Side-chain changes in a minibinder against an AsnC family transcriptional regulator

Target, an AsnC family transcriptional regulator from Gammaproteobacteria, or possibly one domain of it: MHSDKFDLEILQLLEKNSRLSWRELGEKVNLSASSCQRRVQALQEKGIIRHFTTACDYVSLGFDVKAFVEVKINRHDNKVTQQFKDAVIQYPEVISCHKITGNIDFILEVIAKDLRSFGLFIEKKILYLPGVIDASSTMVLEDLKLHGQAVKYQG

Starting minibinder, 92 residues: GADALARDLRRRLRRADGVERVRVRVEDVDDDVIFYPQVRYRSRDGDKSFTLNLPLRVRREDLDDPRGFRRIRRQANELVEVFERVGRRIAQ

Computed backbone of the complex, before any changes:
Amino acid sequence: MHSDKFDLEILQLLEKNSRLSWRELGEKVNLSASSCQRRVQALQEKGIIRHFTTACDYVSLGFDVKAFVEVKINRHDNKVTQQFKDAVIQYPEVISCHKITGNIDFILEVIAKDLRSFGLFIEKKILYLPGVIDASSTMVLEDLKLHGQAVKYQG
Amino acid sequence: GADALARDLRRRLRRADGVERVRVRVEDVDDDVIFYPQVRYRSRDGDKSFTLNLPLRVRREDLDDPRGFRRIRRQANELVEVFERVGRRIAQ
Repeated sequence: MHSDKFDLEILQLLEKNSRLSWRELGEKVNLSASSCQRRVQALQEKGIIRHFTTACDYVSLGFDVKAFVEVKINRHDNKVTQQFKDAVIQYPEVISCHKITGNIDFILEVIAKDLRSFGLFIEKKILYLPGVIDASSTMVLEDLKLHGQAVKYQG
Repeated sequence: GADALARDLRRRLRRADGVERVRVRVEDVDDDVIFYPQVRYRSRDGDKSFTLNLPLRVRREDLDDPRGFRRIRRQANELVEVFERVGRRIAQ
């Protein structure tokens, strides 16, 4: 662990509520507001804090379908692998994509408004991805945990 | 009831283009019955495969009610259409 006690406490608080003011943060960690600001800036410059974003509830936005799509590609051709990566990251339906170990090469997290829209995404986009030799989609029935608090884990 | 719908889904899905295997599992959850059709497809040249899992969740009371069953039939038709469209694409 390359961060000191104050940095870890700041990270833990921000993972829970990133809208704390510098004064509020300082009161909780026993530092001045300016010291907290400098520390957070340093954590951003180091890449420990990657960025601040907003987590949205996709069902409330009208996306009733969430699925994981596992994809196996023809790894024989590095050009095909790159073409697959370039294509898949452009799809707005794909909210995450990971290269994984095992018998499957990639796992995609996909959202859609409904089953019909999901079917069209499969038909028009997934089945057109370069190099795909096998794929499998599985629907999410319930989200049990989406974003854990890694700093609380005491790594 | 639920067994008849599951048999109907299996029969209809087996007729779709590109289909290699069909399974339909059924689960009772609270006041609902959930059907889990799974279809594995294979392309005409055999080089590509795809497995699609889609759920159909219905009210148990609707399975035994004629008006409720019309709603279920419409849902099932929409779901089967998705499987059929995917099958036509992979069979090309």

The target site comprises a strand from I133 to M139, the flanking loop residues V132 and L141, and a helical surface between L115 and Y128. In the starting design, the binder's third strand pairs with the target strand through the backbones of S49, T51 and N53, while its third helix lies against the helical surface. Binder R40, E81 and R85 form salt bridges with target D134, R116 and E123, respectively.

All structures and binding outcomes described here are computed predictions, not measurements. Each candidate is made from and compared with the reference, the best design up to that point. Residues numbered 115 and above belong to the target, and all others mentioned belong to the binder.

The binder carrying K48->A/S49->H/R89->H is predicted to bind far more weakly than the starting design. H49 keeps the backbone pairing but lacks the serine's hydrogen bond to target D134. H89 still rests against E123, L127 and Y128 but gives up the hydrogen bond to Y128. These polar losses may outweigh the closer contact of A48 with I133, although the effects cannot be separated. The starting design remains the reference.

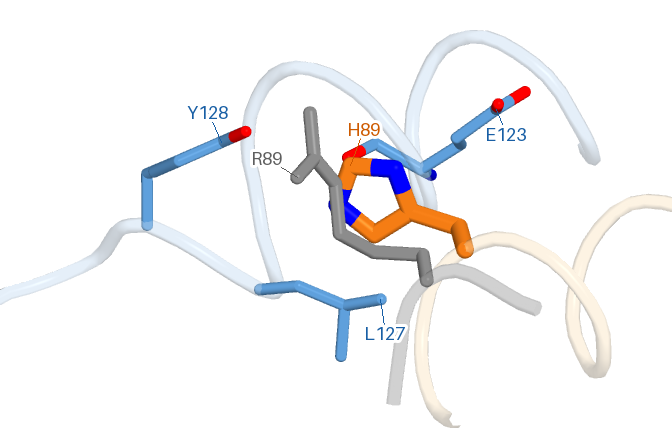
Binder R89->H beside target E123, L127 and Y128, with the old side chain in gray, the new one in orange and target residues in blue. Throughout, dashed lines are the polar contacts of just the one model drawn; the discussion ignores those that don't recur across predictions.

What R40->N/K48->P/R89->I produces is much weaker predicted binding. No reliable placement on the target emerges, so the new contacts are unknown. The candidate removes the arginines that engage target D134 and the surface around Y128, and puts a conformationally restrictive proline just before the pairing strand. Any of these could contribute, and none is kept.

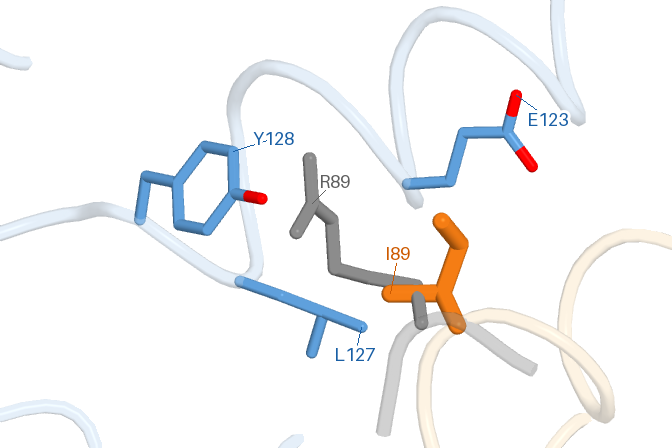
Binder R89->I with target E123, L127 and Y128.

The P55->E candidate is expected to bind more weakly than the reference. The proline, in the loop after the pairing strand, lies against target M139 and L141, whereas the glutamate retains only the L141 contact. A carboxylate is probably a poor neighbor for this nonpolar patch, and the change is dropped.

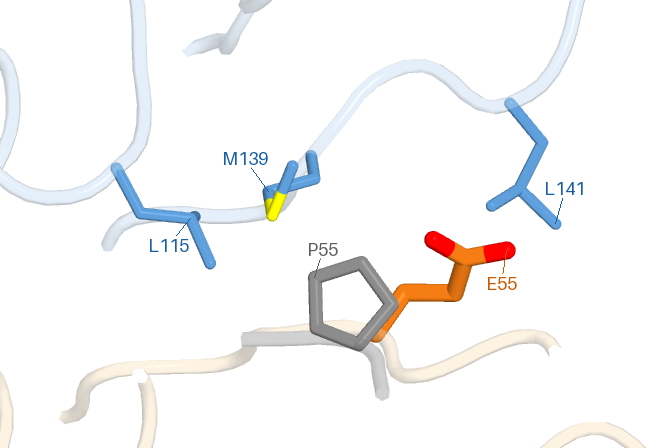
Binder P55->E with target L115, M139 and L141.

Set against the reference, N77->D/L79->I/E81->D gives a tie in predicted binding. All three positions lie in the third helix, where residue 77 makes no lasting target contact in either form. I79 sits more firmly against target L115 than the leucine does, and the shorter D81 still forms the salt bridge with R116. These modest differences bring no net gain, and the reference stands.

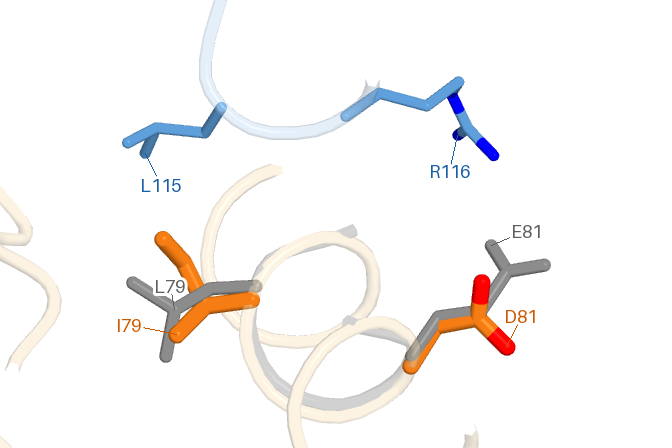
Binder L79->I/E81->D with target L115 and R116.

When T51->N is put into the binder, predicted affinity falls. The asparagine preserves the backbone bonds to target A135 and S137 and even adds a hydrogen bond to S136, but nearby N53 loses its backbone pairing with S137. Threonine is branched at its beta carbon and favors an extended strand, so it may keep this segment better aligned. T51 is retained.

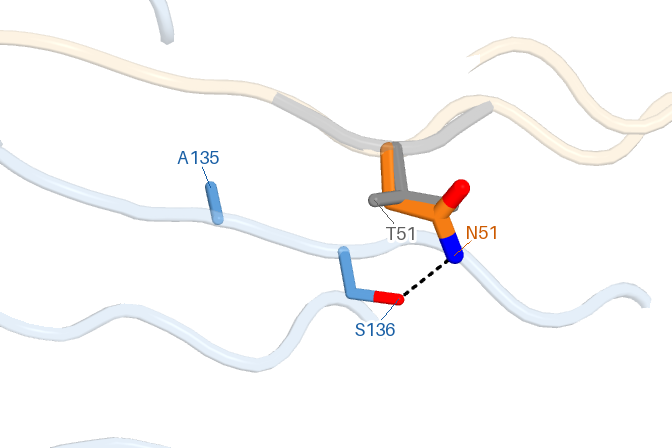
Binder T51->N with target A135 and S136.

Carrying K48->L, the binder outperforms the reference in predicted binding. The lysine, in the loop leading into the third strand, only grazes target V132 and I133, while the leucine settles against both. An uncharged aliphatic side chain plausibly suits these nonpolar neighbors better. Elsewhere, R89 shifts its hydrogen bond from the backbone of target E123 to that of L127. This candidate becomes the reference.

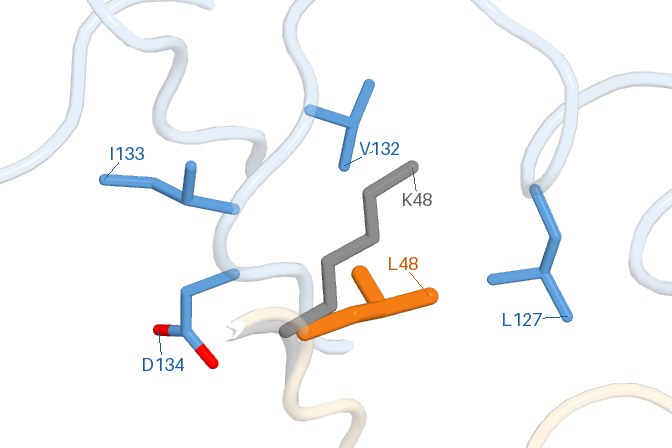
Binder K48->L with target L127, V132, I133 and D134.

The result of L48->M/F50->A/V86->I is essentially unaltered predicted binding. M48 meets target V132 and I133 only loosely, and A50, in the pairing strand, gives up the phenylalanine's packing against I122, L127 and A135. In return, I86 reaches E123 as well as I122, S49 gains a hydrogen bond to the backbone of I133, and Q92 gains one to Y128. Gains and losses may cancel, and the candidate is not adopted.

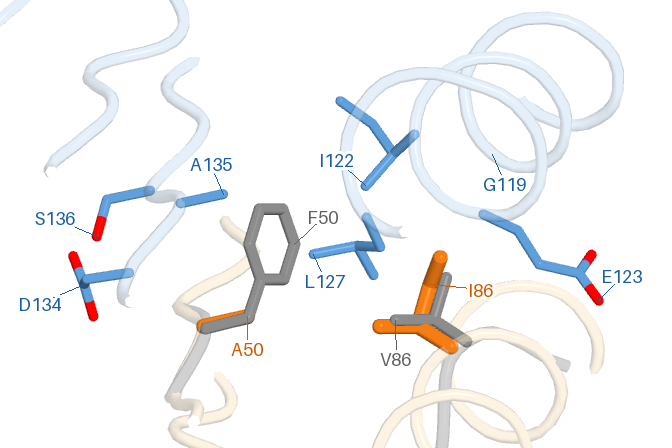
Binder F50->A/V86->I with target G119, I122, E123, L127, D134, A135 and S136.

The R7->A candidate is expected to bind on par with the reference. Position 7 lies in the first helix, and neither side chain engages the target consistently, which probably explains why removing the charge matters so little. R7 stays.

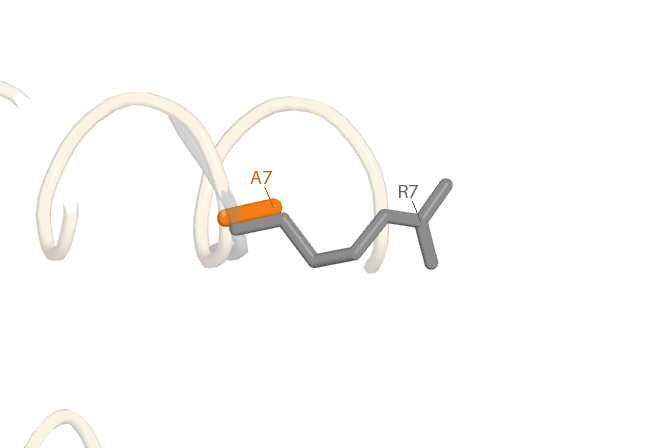
Binder R7->A, with no target residue near enough to be drawn.

Between R40->D/E81->K/V82->E and the reference, the predicted advantage goes to the reference by a wide margin. The charge reversals abolish the salt bridges from binder position 40 to target D134 and from position 81 to R116. E82 lies against R116 but brings a charge to a spot where valine lightly meets L115 and G119. The broken bridges or the added acid could account for the decline, and all three changes are discarded.

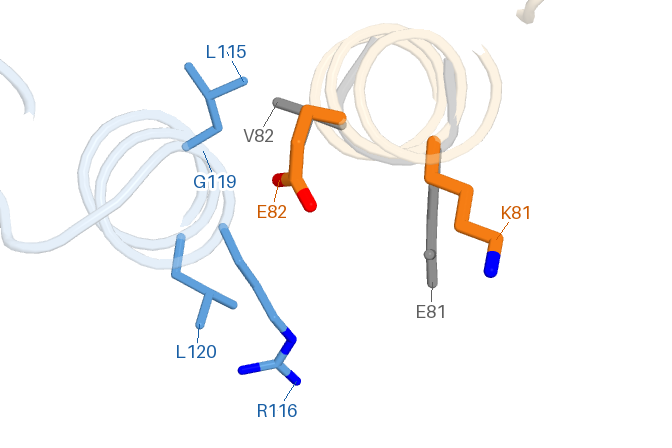
Binder E81->K/V82->E with target L115, R116, G119 and L120.

With Y36->H/F50->A/P55->G in the binder, predicted affinity rises. Each new residue is smaller and makes only slight contact: H36, in the second strand, with target L141; A50 with L127, D134 and A135; and G55 with M139. The gains appear elsewhere, as I34 comes against L141, L54 reaches L115, and N53 extends the backbone pairing to M139. Less bulk and a more flexible loop may let the strands fit together over a greater length, though no single change can be credited. All three join L48 in the new reference.

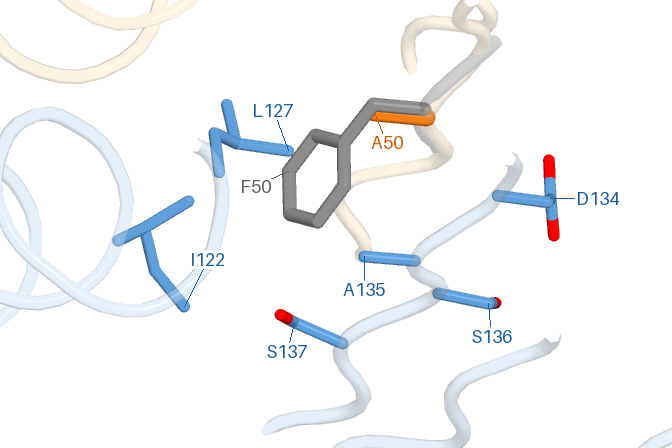
Binder F50->A with target I122, L127, D134, A135, S136 and S137.

A binder bearing E81->R matches the reference in predicted binding. The salt bridge with target R116 disappears, and the arginine finds no stable partner. This suggests that the bridge contributes little, and that the earlier decline with R40->D/E81->K/V82->E owes more to position 40 or 82. The reference keeps E81.

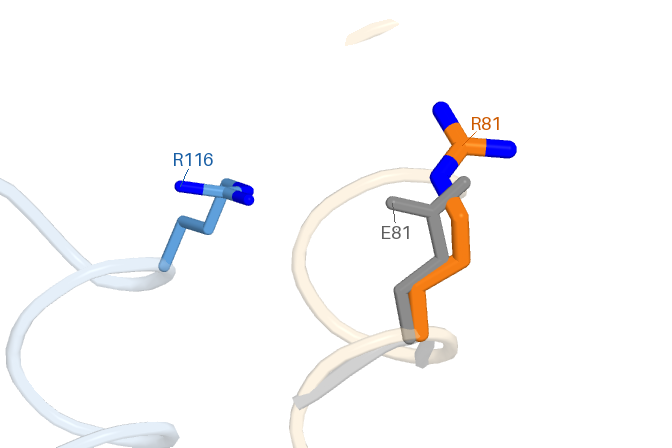
Binder E81->R with target R116.

What D47->E yields is about the same predicted binding. Both acids merely brush target I133 from the loop before the pairing strand. The extra methylene group preserves the charge and adds no contact, and the change is not carried forward.

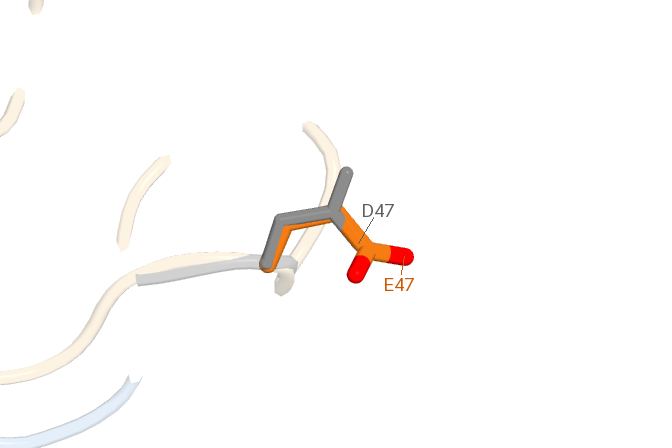
Binder D47->E, with no target residue close enough to be drawn.

The R40->Y/T51->Q/R89->F candidate is expected to show weaker binding than the reference. Y40 loses the salt bridge with target D134. F89 still lies against E123, L127 and Y128, but its ring cannot hydrogen bond to the L127 backbone. Along the same face, V86 and I90 lose their packing against I122 and L127, and Q92 its bond to Y128. Q51 maintains the strand pairing and N53 gains a hydrogen bond to T138, so the arginine replacements seem the likelier cause. The reference is unchanged.

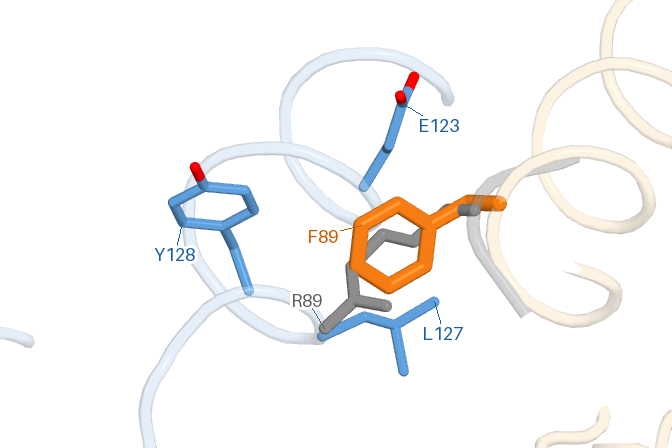
Binder R89->F with target E123, L127 and Y128.

Comparing E81->T with the reference gives a predicted draw. The short, neutral threonine makes no persistent target contact, so the bridge to R116 is lost, and L54 also slips away from target M139. The result again suggests that an acid is dispensable at this helix position. The change is not kept.

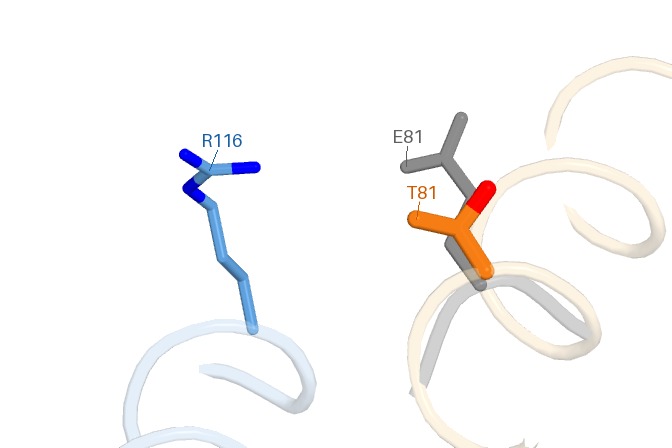
Binder E81->T with target R116.

When R40->L/D47->E/A50->V is introduced, predicted affinity falls sharply. L40 cannot form the salt bridge with target D134, while E47 and V50 make only glancing contacts, like the residues they replace. L79 gains packing against L115, but L54 parts from M139, R85 from L120, and Q92 loses its bond to Y128. Since D47->E alone is neutral, the lost arginine, the branched side chain at position 50, or both are probably responsible. The candidate is set aside.

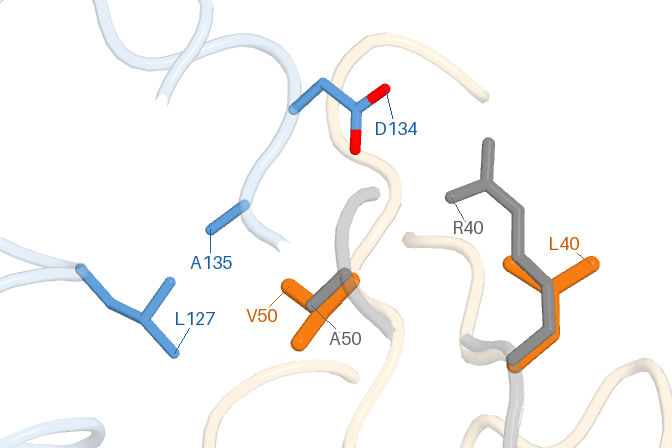
Binder R40->L/A50->V with target L127, D134 and A135.

The binder with H36->L/E81->D/Q92->M is predicted to bind about as well as the reference. L36 rests more fully against target L141 than the histidine does. However, D81 does not hold R116 in this background, M92 trades the hydrogen bond with Y128 for a faint contact, and R85 no longer lies against L120. The added nonpolar contact may offset these losses, or each may be minor. The reference is retained.

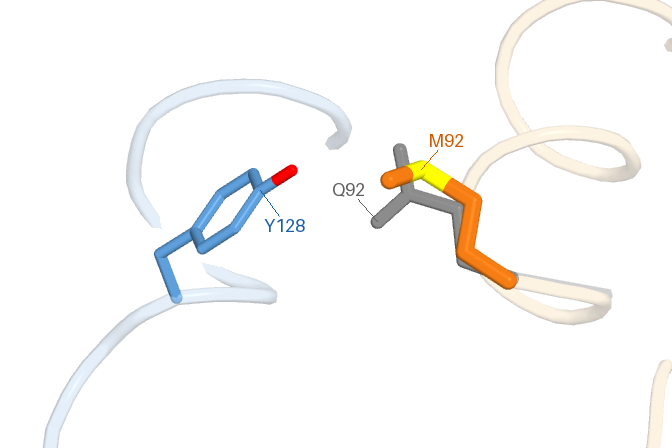
Binder Q92->M with target Y128.

The best design overall carries Y36->H/K48->L/F50->A/P55->G. Its interface is modelled with confidence, and it is predicted to bind better than the starting design.

Final sequence: GADALARDLRRRLRRADGVERVRVRVEDVDDDVIFHPQVRYRSRDGDLSATLNLGLRVRREDLDDPRGFRRIRRQANELVEVFERVGRRIAQ

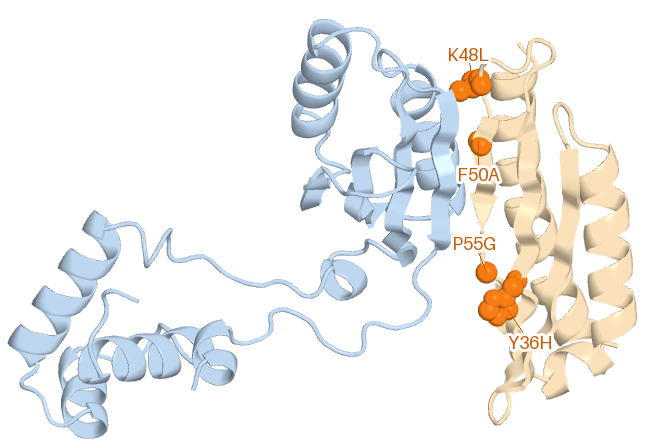
The whole final complex, with the target in pale blue, the binder in pale orange and side chains that differ from the start as orange spheres.

The predictions favor a binder that pairs a strand with target I133 to M139, here through the backbones of S49, T51 and N53. Serine at 49 also hydrogen bonds to target D134, and threonine is preferred to asparagine at 51. Nonpolar side chains suit both ends of this strand, with L48 against target V132 and I133, L54 against L115, F118 and M139, and I34 against L141. Leucine at 48 is the only gain traced to a single change, while the smaller residues at 36, 50 and 55 are favored as a set.

Beside the strand, the predictions favor arginine at 40, facing target D134, and at 89, where it combines packing with hydrogen bonding around L127. Every candidate that replaces either one fares worse, though always with other changes present. Nonpolar V82, V86 and I90 cover target L115, I122 and L127, while R85 pairs with E123 and Q92 with Y128. Binder positions 7, 47 and 81 tolerate the single changes tried. The features to avoid are an acid at 55 and possibly at 82, the loss of R40 or R89, and side chains that gain a local contact at the expense of backbone pairing.